# Sequence changes in a nanobody designed against ZapA

The nanobody covers a largely helical surface of the cell division protein ZapA from Chlorobiaceae, where a patch of phenylalanine, leucine and valine side chains is bordered by lysines and glutamates.

Target sequence: MEKIDVNVYGDSYPLRVERRELTEKAARDVDKVMRLFAEKAPTFESSKLAVLTAISFAEKKIELEEEMASLKQNIARLNVFLRQNLS

Starting nanobody: QVQLVESGGGSVQAGGSLRLSCAASGSVSVIFAYGWFRQAPGKEREGVAALKTVLGSTYYANSVKGRFTVSLDNAKNTVYLQMNSLKPEDTALYYCAAVDLYTSAPLSPSSYNYWGQGTQVTVSA

Structure prediction before any mutation:
């Protein structure tokens, strides 16, 4: 377990992590996306930018979960087809 | 204020390819999403493909998945629609659209408030 500080949109956050590189990359990605949204909505305060960023990542997570479920179904259908067509 | 100008439409045989372009100008830094829409005679305008600008997420109608690709060149502020394996059913007037708000429905025409003039795509059997 390693203690690190990550900087996101001008603030520092102390964290205890096992995968330092993963968490540092996630923090950089959040910072980058907050700054991109700040360009598009220059009147938004940092709290609104953070919530918009969180909504965007949460939507992407849900979309990826849906894609995974669909792929699992397709693999299951392929397995049925292969069993039925083996001699 | 955003202006959109489509180009690249034309006639092609089934199985062929076309690339549509949409040049965006004006306040392009505020755009959250671009969409491509199409309308065939006697039919409702329908979403074809869309791209959210921040995460770069892309969205496709089921009828075009695997055949069409949407992309954005940020340096040129130009959105592309690469259309491969074209079918006569793809014949339509194609529109570029943009929106300056976050949308969770990028393939819905009601999400968009900036529209281009449209470019005709005709696919012959």
């Amino acid at each position: 377990m390693e203690k690190i500080d990550v900087n996101v949109y001008g603030d520092s956050y102390p964290l205890r992590v096992e995968r330092r590189e993963l968490t540092e990359k996630a923090a950089r990605d959040v910072d980058k996306v907050m700054r991109l949204f700040a360009e598009k909505a220059p009147t938004f305060e940092s709290s609104k930018l953070a919530v918009l960023t969180a909504i965007s990542f949460a939507e992407k997570k849900i979309e990826l979960e849906e894609e995974m479920a669909s792929l699992k179904q397709n693999i299951a259908r392929l397995n049925v087809f292969l069993r039925q067509n083996l001699s | 204020q955003v202006q959109l100008v489509e180009s690249g439409g034309g006639s092609v045989q089934a199985g062929g390819s076309l690339r549509l372009s949409c040049a965006a100008s004006g306040s392009v830094s505020v755009i959250f999403a671009y969409g491509w829409f199409r309308q065939a005679p006697g039919k409702e305008r329908e979403g074809v493909a869309a791209l959210k600008t921040v995460l770069g997420s892309t969205y496709y109608a089921n009828s075009v998945k695997g055949r069409f690709t949407v992309s954005l060149d940020n340096a040129k502020n130009t959105v592309y629609l690469q259309m491969n394996s074209l079918k006569p059913e793809d014949t339509a007037l194609y529109y570029c659209a943009a929106v300056d708000l976050y949308t969770s429905a990028p393939l819905s025409p009601s999400s968009y408030n900036y529209w281009g003039q449209g470019t005709q795509v005709t696919v012959s059997a």

All structures and outcomes are computed rather than measured, with each change judged by how a structure prediction model scores the interface. Numbering is sequential along each chain and follows no antibody scheme. Residues belong to the nanobody unless marked as the target's.

In the starting design, the CDR1 backbone at Ser29 and Ile31 hydrogen-bonds to target Lys40. Phe32, Val54, Leu55 and Tyr102 cover the hydrophobic patch, while Lys52 forms a salt bridge with target Glu59 and Tyr59 meets target Glu63. Each round modifies the running best, initially this design.

## Round 1: Tyr59His

Tyr59 in CDR2 lies against target Glu63 and hydrogen-bonds to it. Histidine ranks worse. The variant has no reliable pose, but its shorter side chain may fail to reach the glutamate.

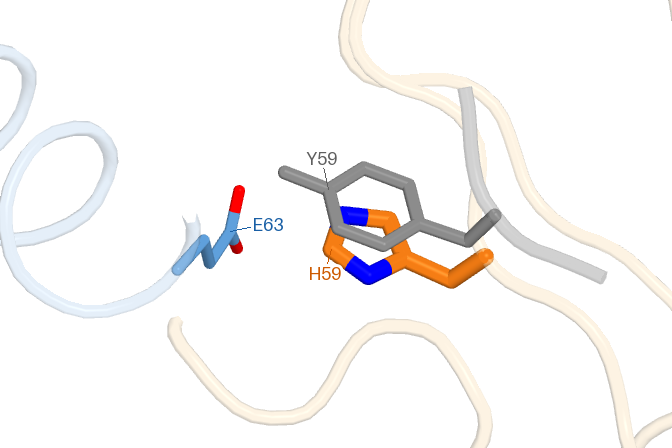
Tyr59His beside target Glu63, with the old side chain in gray, the new one in orange and the target in blue. Dashes in these pictures mark polar contacts in a single prediction; some don't hold up in repeat predictions, and the text doesn't count them.

## Round 2: Val30Ser+Phe32Lys+Ser57Asn

Phe32 rests on target Phe37 and Lys40, while Val30 and Ser57 only graze target Lys40 and Lys60, respectively. The combination gives a large predicted loss and cannot be placed with confidence. A lysine between a hydrophobic ring and another lysine is plausibly unfavorable, though its effect is not isolated.

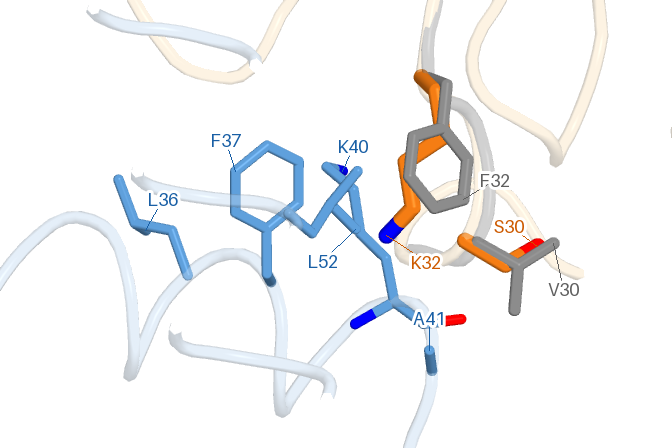
Phe32Lys and Val30Ser, overlaid on the earlier design's pose, near target Leu36, Phe37 and Lys40.

## Round 3: Ser104Ile

Ser104 in CDR3 makes marginal contact with target Glu59. Isoleucine is inferior by the score. No dependable pose emerges, and so slight an original contact does little to explain the loss.

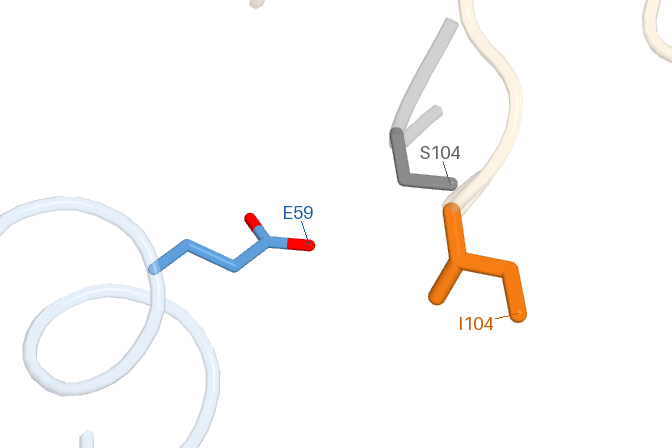
Ser104Ile beside target Glu59.

## Round 4: Leu55Phe+Tyr59Leu+Tyr102Thr

Leu55 sits against target Ser56 and Phe57, and Tyr59 against target Glu63. Tyr102 spans target Phe37, Leu52, Ser56 and Glu59, hydrogen-bonding to the last. The variant ranks far worse, and its placement is uncertain. Removing both tyrosines probably sacrifices packing and hydrogen bonds, but the bulkier residue at 55 may also contribute.

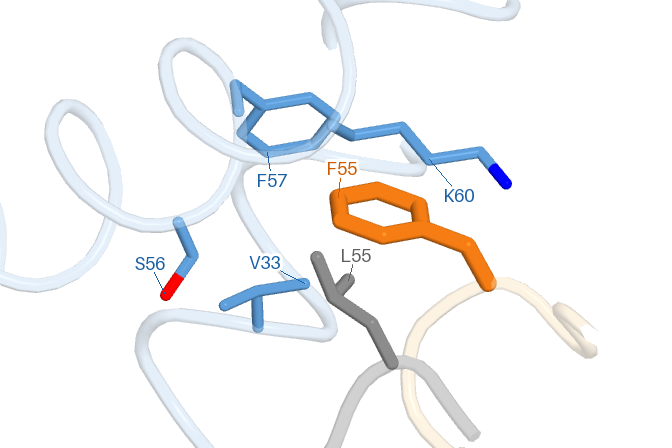
Leu55Phe among target Val33, Ser56, Phe57 and Lys60.

## Round 5: Ser29Glu+Ser57Lys+Tyr102Phe

Ser29 bonds through its backbone to target Lys40, Ser57 brushes target Lys60, and Tyr102 hydrogen-bonds to target Glu59. The result is a predicted loss, with no trustworthy pose. Either the missing hydroxyl at 102 or a positive charge near target Lys60 could matter, as could Glu29.

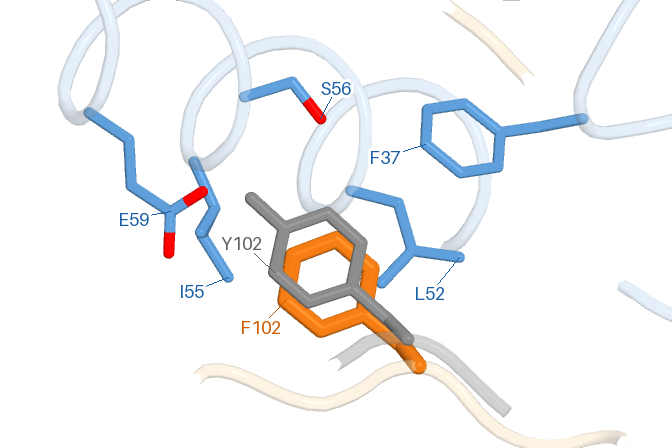
Tyr102Phe with target Phe37, Leu52, Ile55, Ser56 and Glu59.

## Round 6: Thr53Lys

Thr53 in CDR2 lies just within reach of target Lys40. By the score, lysine is far inferior. The complex is not confidently modelled, but repulsion between the neighboring lysines is a reasonable inference.

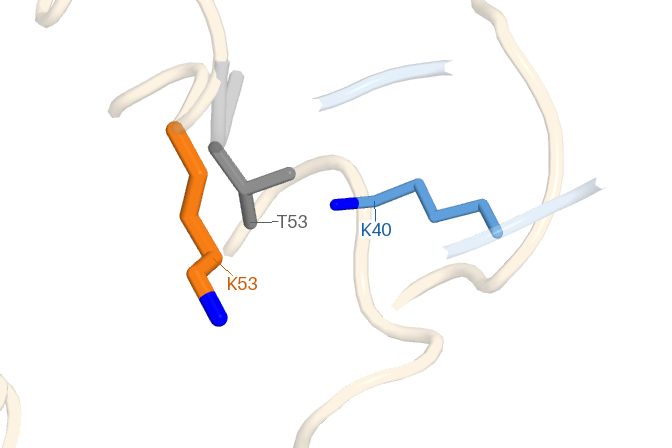
Thr53Lys beside target Lys40.

## Round 7: Tyr59Trp

This change enlarges the ring that contacts and hydrogen-bonds to target Glu63. It ranks worse and leaves the pose unresolved. Since histidine also loses, the position seems to need tyrosine's shape or hydroxyl beyond aromatic character alone.

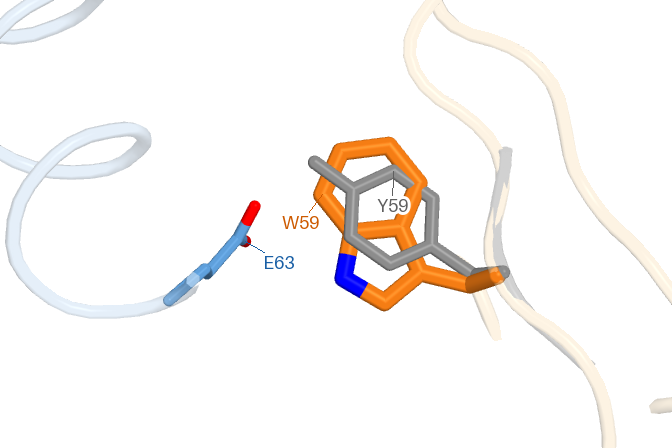
Tyr59Trp, overlaid on the earlier design's pose, beside target Glu63.

## Round 8: Ser29Ala+Tyr59Ser+Tyr102Pro

The original residues hydrogen-bond to target Lys40, Glu63 and Glu59, respectively. A large predicted loss follows, without a reliable pose. Both tyrosine rings are gone and proline may distort CDR3, although these effects cannot be separated.

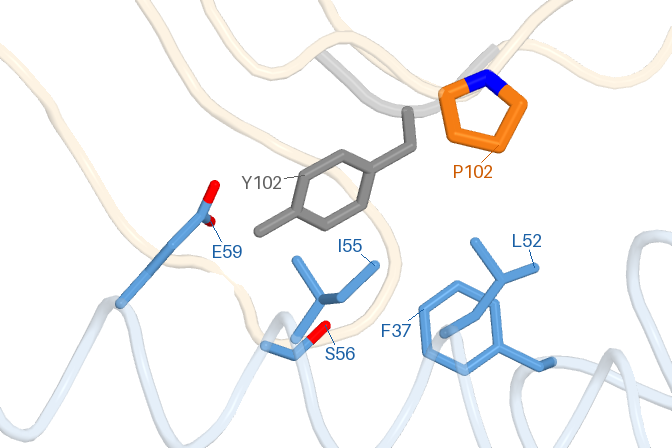
Tyr102Pro with target Phe37, Leu52, Ile55, Ser56 and Glu59.

## Round 9: Ser29Leu

Ser29 engages target Lys40 through its backbone. Leucine ranks far worse, and the model cannot settle on a placement. A backbone bond does not itself explain a side-chain preference, but a bulky hydrophobic group may disturb the loop that presents it.

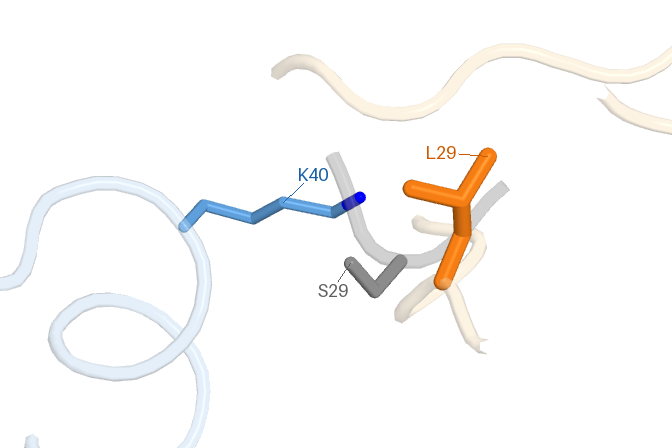
Ser29Leu beside target Lys40.

## Round 10: Val30Arg

In the starting design, still the running best, Val30 only skims target Lys40. Arginine is superior by the score and is carried forward. It lies against target Pro42, suggesting that its length reaches a loop of the target that valine cannot. No salt bridge appears.

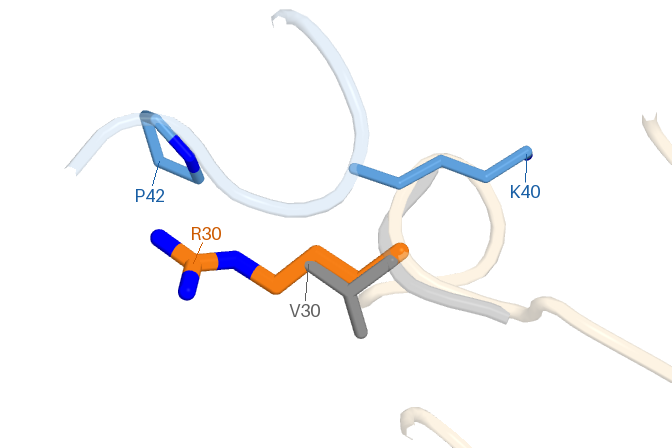
Val30Arg with target Lys40 and Pro42.

## Round 11: Tyr102Gln

In the new running best, Tyr102 contacts target Phe37, Leu52, Ile55, Ser56 and Glu59 and keeps its hydrogen bond to the glutamate. Glutamine brings a large predicted loss. It touches target Leu52 and hydrogen-bonds to target Ser56, which apparently cannot replace the broad coverage of a ring.

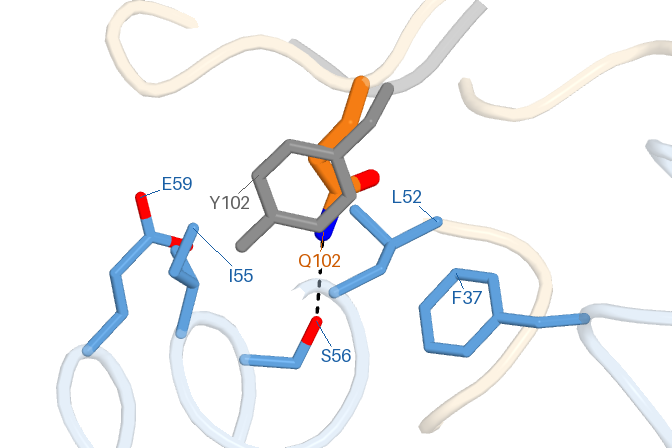
Tyr102Gln with target Phe37, Leu52, Ile55, Ser56 and Glu59.

## Round 12: Phe32Gly+Leu55Met+Asp100Asn

Phe32 contacts target Phe37 and Lys40, Leu55 contacts target Ser56 and Phe57, and Asp100 has no consistent partner on the target. The variant ranks better and becomes the running best.

Gly32 only grazes target Lys40, Met55 keeps leucine's contacts and adds target Val33, and Asn100 remains without a steady contact. The unchanged Leu101 now settles onto target Phe37, Phe44 and Leu52. Removing the ring at 32 may give Leu101 room on this hydrophobic patch, but no single change can be credited.

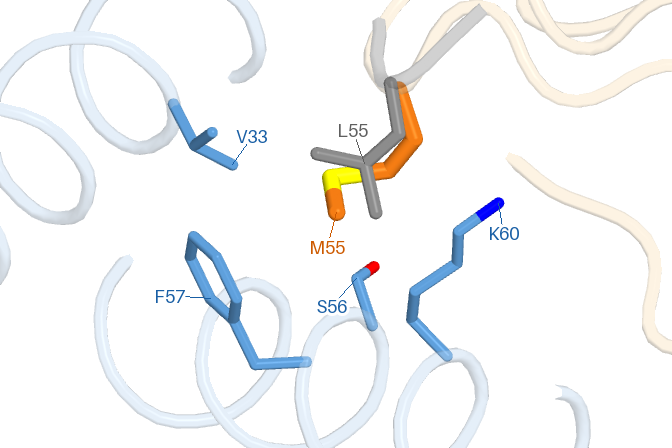
Leu55Met among target Val33, Ser56, Phe57 and Lys60.

## Round 13: Thr53Glu

Thr53 still makes only glancing contact with target Lys40. Glutamate scores about level, so threonine stays. Glu53 does form a salt bridge with that lysine, but the cost of taking water away from the charges may cancel the benefit.

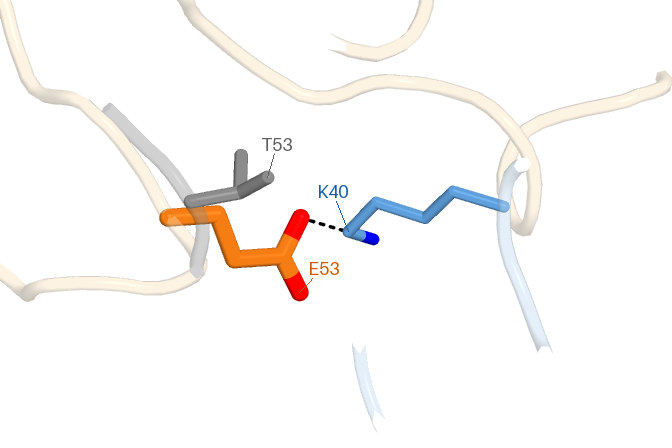
Thr53Glu beside target Lys40.

## Round 14: Arg30Ile+Gly32Phe+Met55Leu

Arg30 now only brushes target Lys40 and Pro42, Gly32 skims target Lys40, and Met55 covers target Val33, Ser56 and Phe57. The variant, which restores the starting residues at 32 and 55, is far inferior by the score.

Phe32 returns to target Phe37 and Lys40, Leu55 gives up target Val33, and Ile30 just reaches target Lys40. Thr53 gains a hydrogen bond to that lysine and Tyr102 a contact with target Ser56, but Leu101 leaves the hydrophobic patch. This supports competition between Phe32 and Leu101, and suggests that Asn100 is not enough to hold Leu101 there.

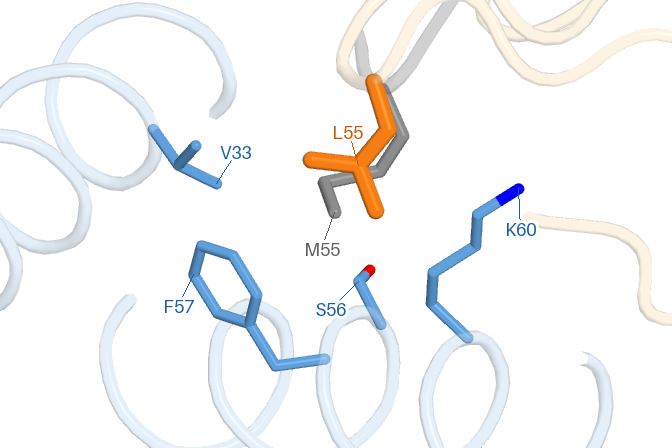
Met55Leu among target Val33, Ser56, Phe57 and Lys60.

## Round 15: Ser29Arg+Tyr59Trp+Thr103Ile

Ser29 and Tyr59 hydrogen-bond to target Lys40 and Glu63, respectively, while Thr103 has no lasting target contact. Together the changes produce a large predicted loss. Arg29 keeps the backbone bond and adds a salt bridge to target Glu39, but Trp59 loses target Glu63 and Leu101 loses target Phe37. Tryptophan probably contributes, given its result alone in round 7.

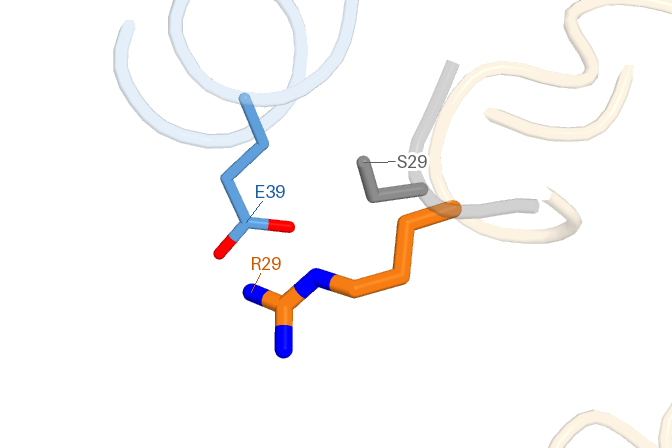
Ser29Arg beside target Glu39.

## Round 16: Tyr102Trp

Tyr102 now rests on target Leu52 and Glu59, hydrogen-bonding to the latter. Tryptophan ranks about the same and is not adopted. It covers target Phe37, Ile55, Ser56 and Glu59 without the hydrogen bond, while Leu101 loses target Leu52. The wider ring contact seems to balance those losses.

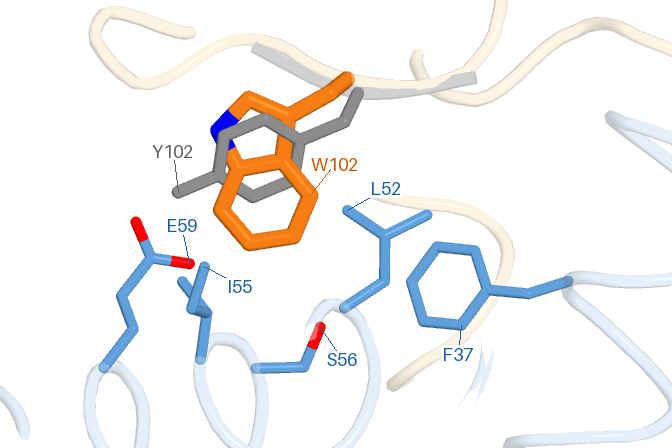
Tyr102Trp with target Phe37, Leu52, Ile55, Ser56 and Glu59.

## Round 17: Leu101Ala

Leu101 nestles against target Phe37, Phe44 and Leu52. With alanine, the design ranks far worse. Ala101 makes no steady contact, and Tyr102 also loses target Leu52. This single change points to Leu101 as a hydrophobic anchor that may also position its neighbor.

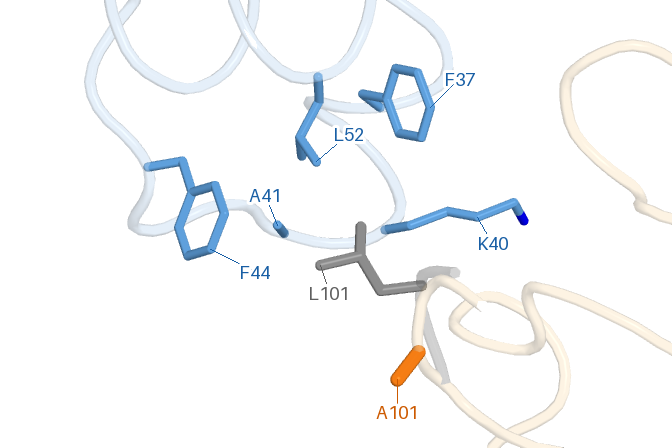
Leu101Ala near target Phe37, Phe44 and Leu52.

## Round 18: Tyr102Glu

Tyr102 lies on target Leu52 and donates a hydrogen bond to target Glu59. The predicted loss with glutamate is large. Glu102 touches target Phe37 but brings a like charge close to target Glu59. Leu101 shifts from target Phe37 to target Lys40, Ile31 loses its backbone bond, and Tyr59 no longer lies against target Glu63. Repulsion and the missing ring probably unsettle the wider interface.

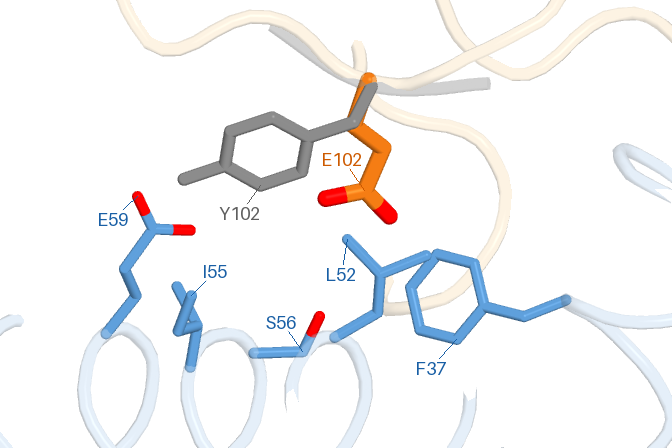
Tyr102Glu with target Phe37, Leu52, Ile55, Ser56 and Glu59.

## The resulting design

The overall best is the round 12 design, carrying Val30Arg+Phe32Gly+Leu55Met+Asp100Asn. It ranks far better than the start, and its interface is predicted with moderate confidence.

Final sequence: QVQLVESGGGSVQAGGSLRLSCAASGSVSRIGAYGWFRQAPGKEREGVAALKTVMGSTYYANSVKGRFTVSLDNAKNTVYLQMNSLKPEDTALYYCAAVNLYTSAPLSPSSYNYWGQGTQVTVSA

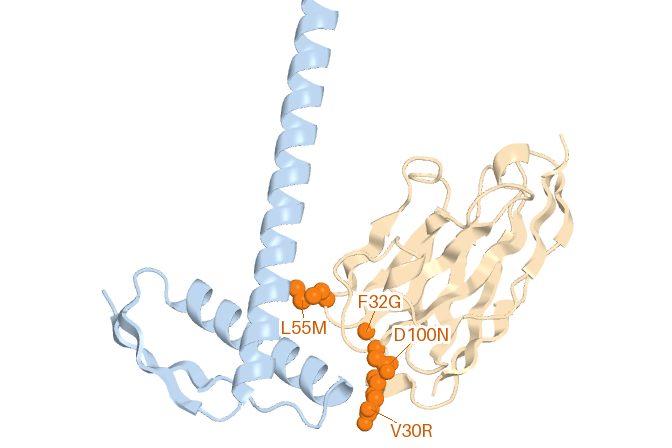
The whole final complex, with the target in pale blue, the nanobody in pale orange and side chains that differ from the start as orange spheres.

## What this surface wants from a binder

The predictions favor a hydrophobic center, with Leu101 on target Phe37, Phe44 and Leu52, Val54 on target Leu36 and Phe37, and Met55 on target Val33 and Phe57. Glycine at 32 appears to leave room for this arrangement, though it is tested only alongside Met55 and Asn100. Position 102 suits a large aromatic residue, with tyrosine and tryptophan about equal.

At the polar rim, the favored design keeps Tyr59 on target Glu63, Lys52 paired with target Glu59, and the backbone of Ser29 and Ile31 bonded to target Lys40. Arginine is preferred to valine at 30.

The predictions disfavor shortening Leu101 to alanine, glutamine or glutamate at 102, histidine or tryptophan at 59, leucine at 29, and lysine at 53 beside target Lys40. Variants that add salt bridges at the rim bring no predicted gain, so covering the hydrophobic patch while preserving the existing polar contacts appears to matter more.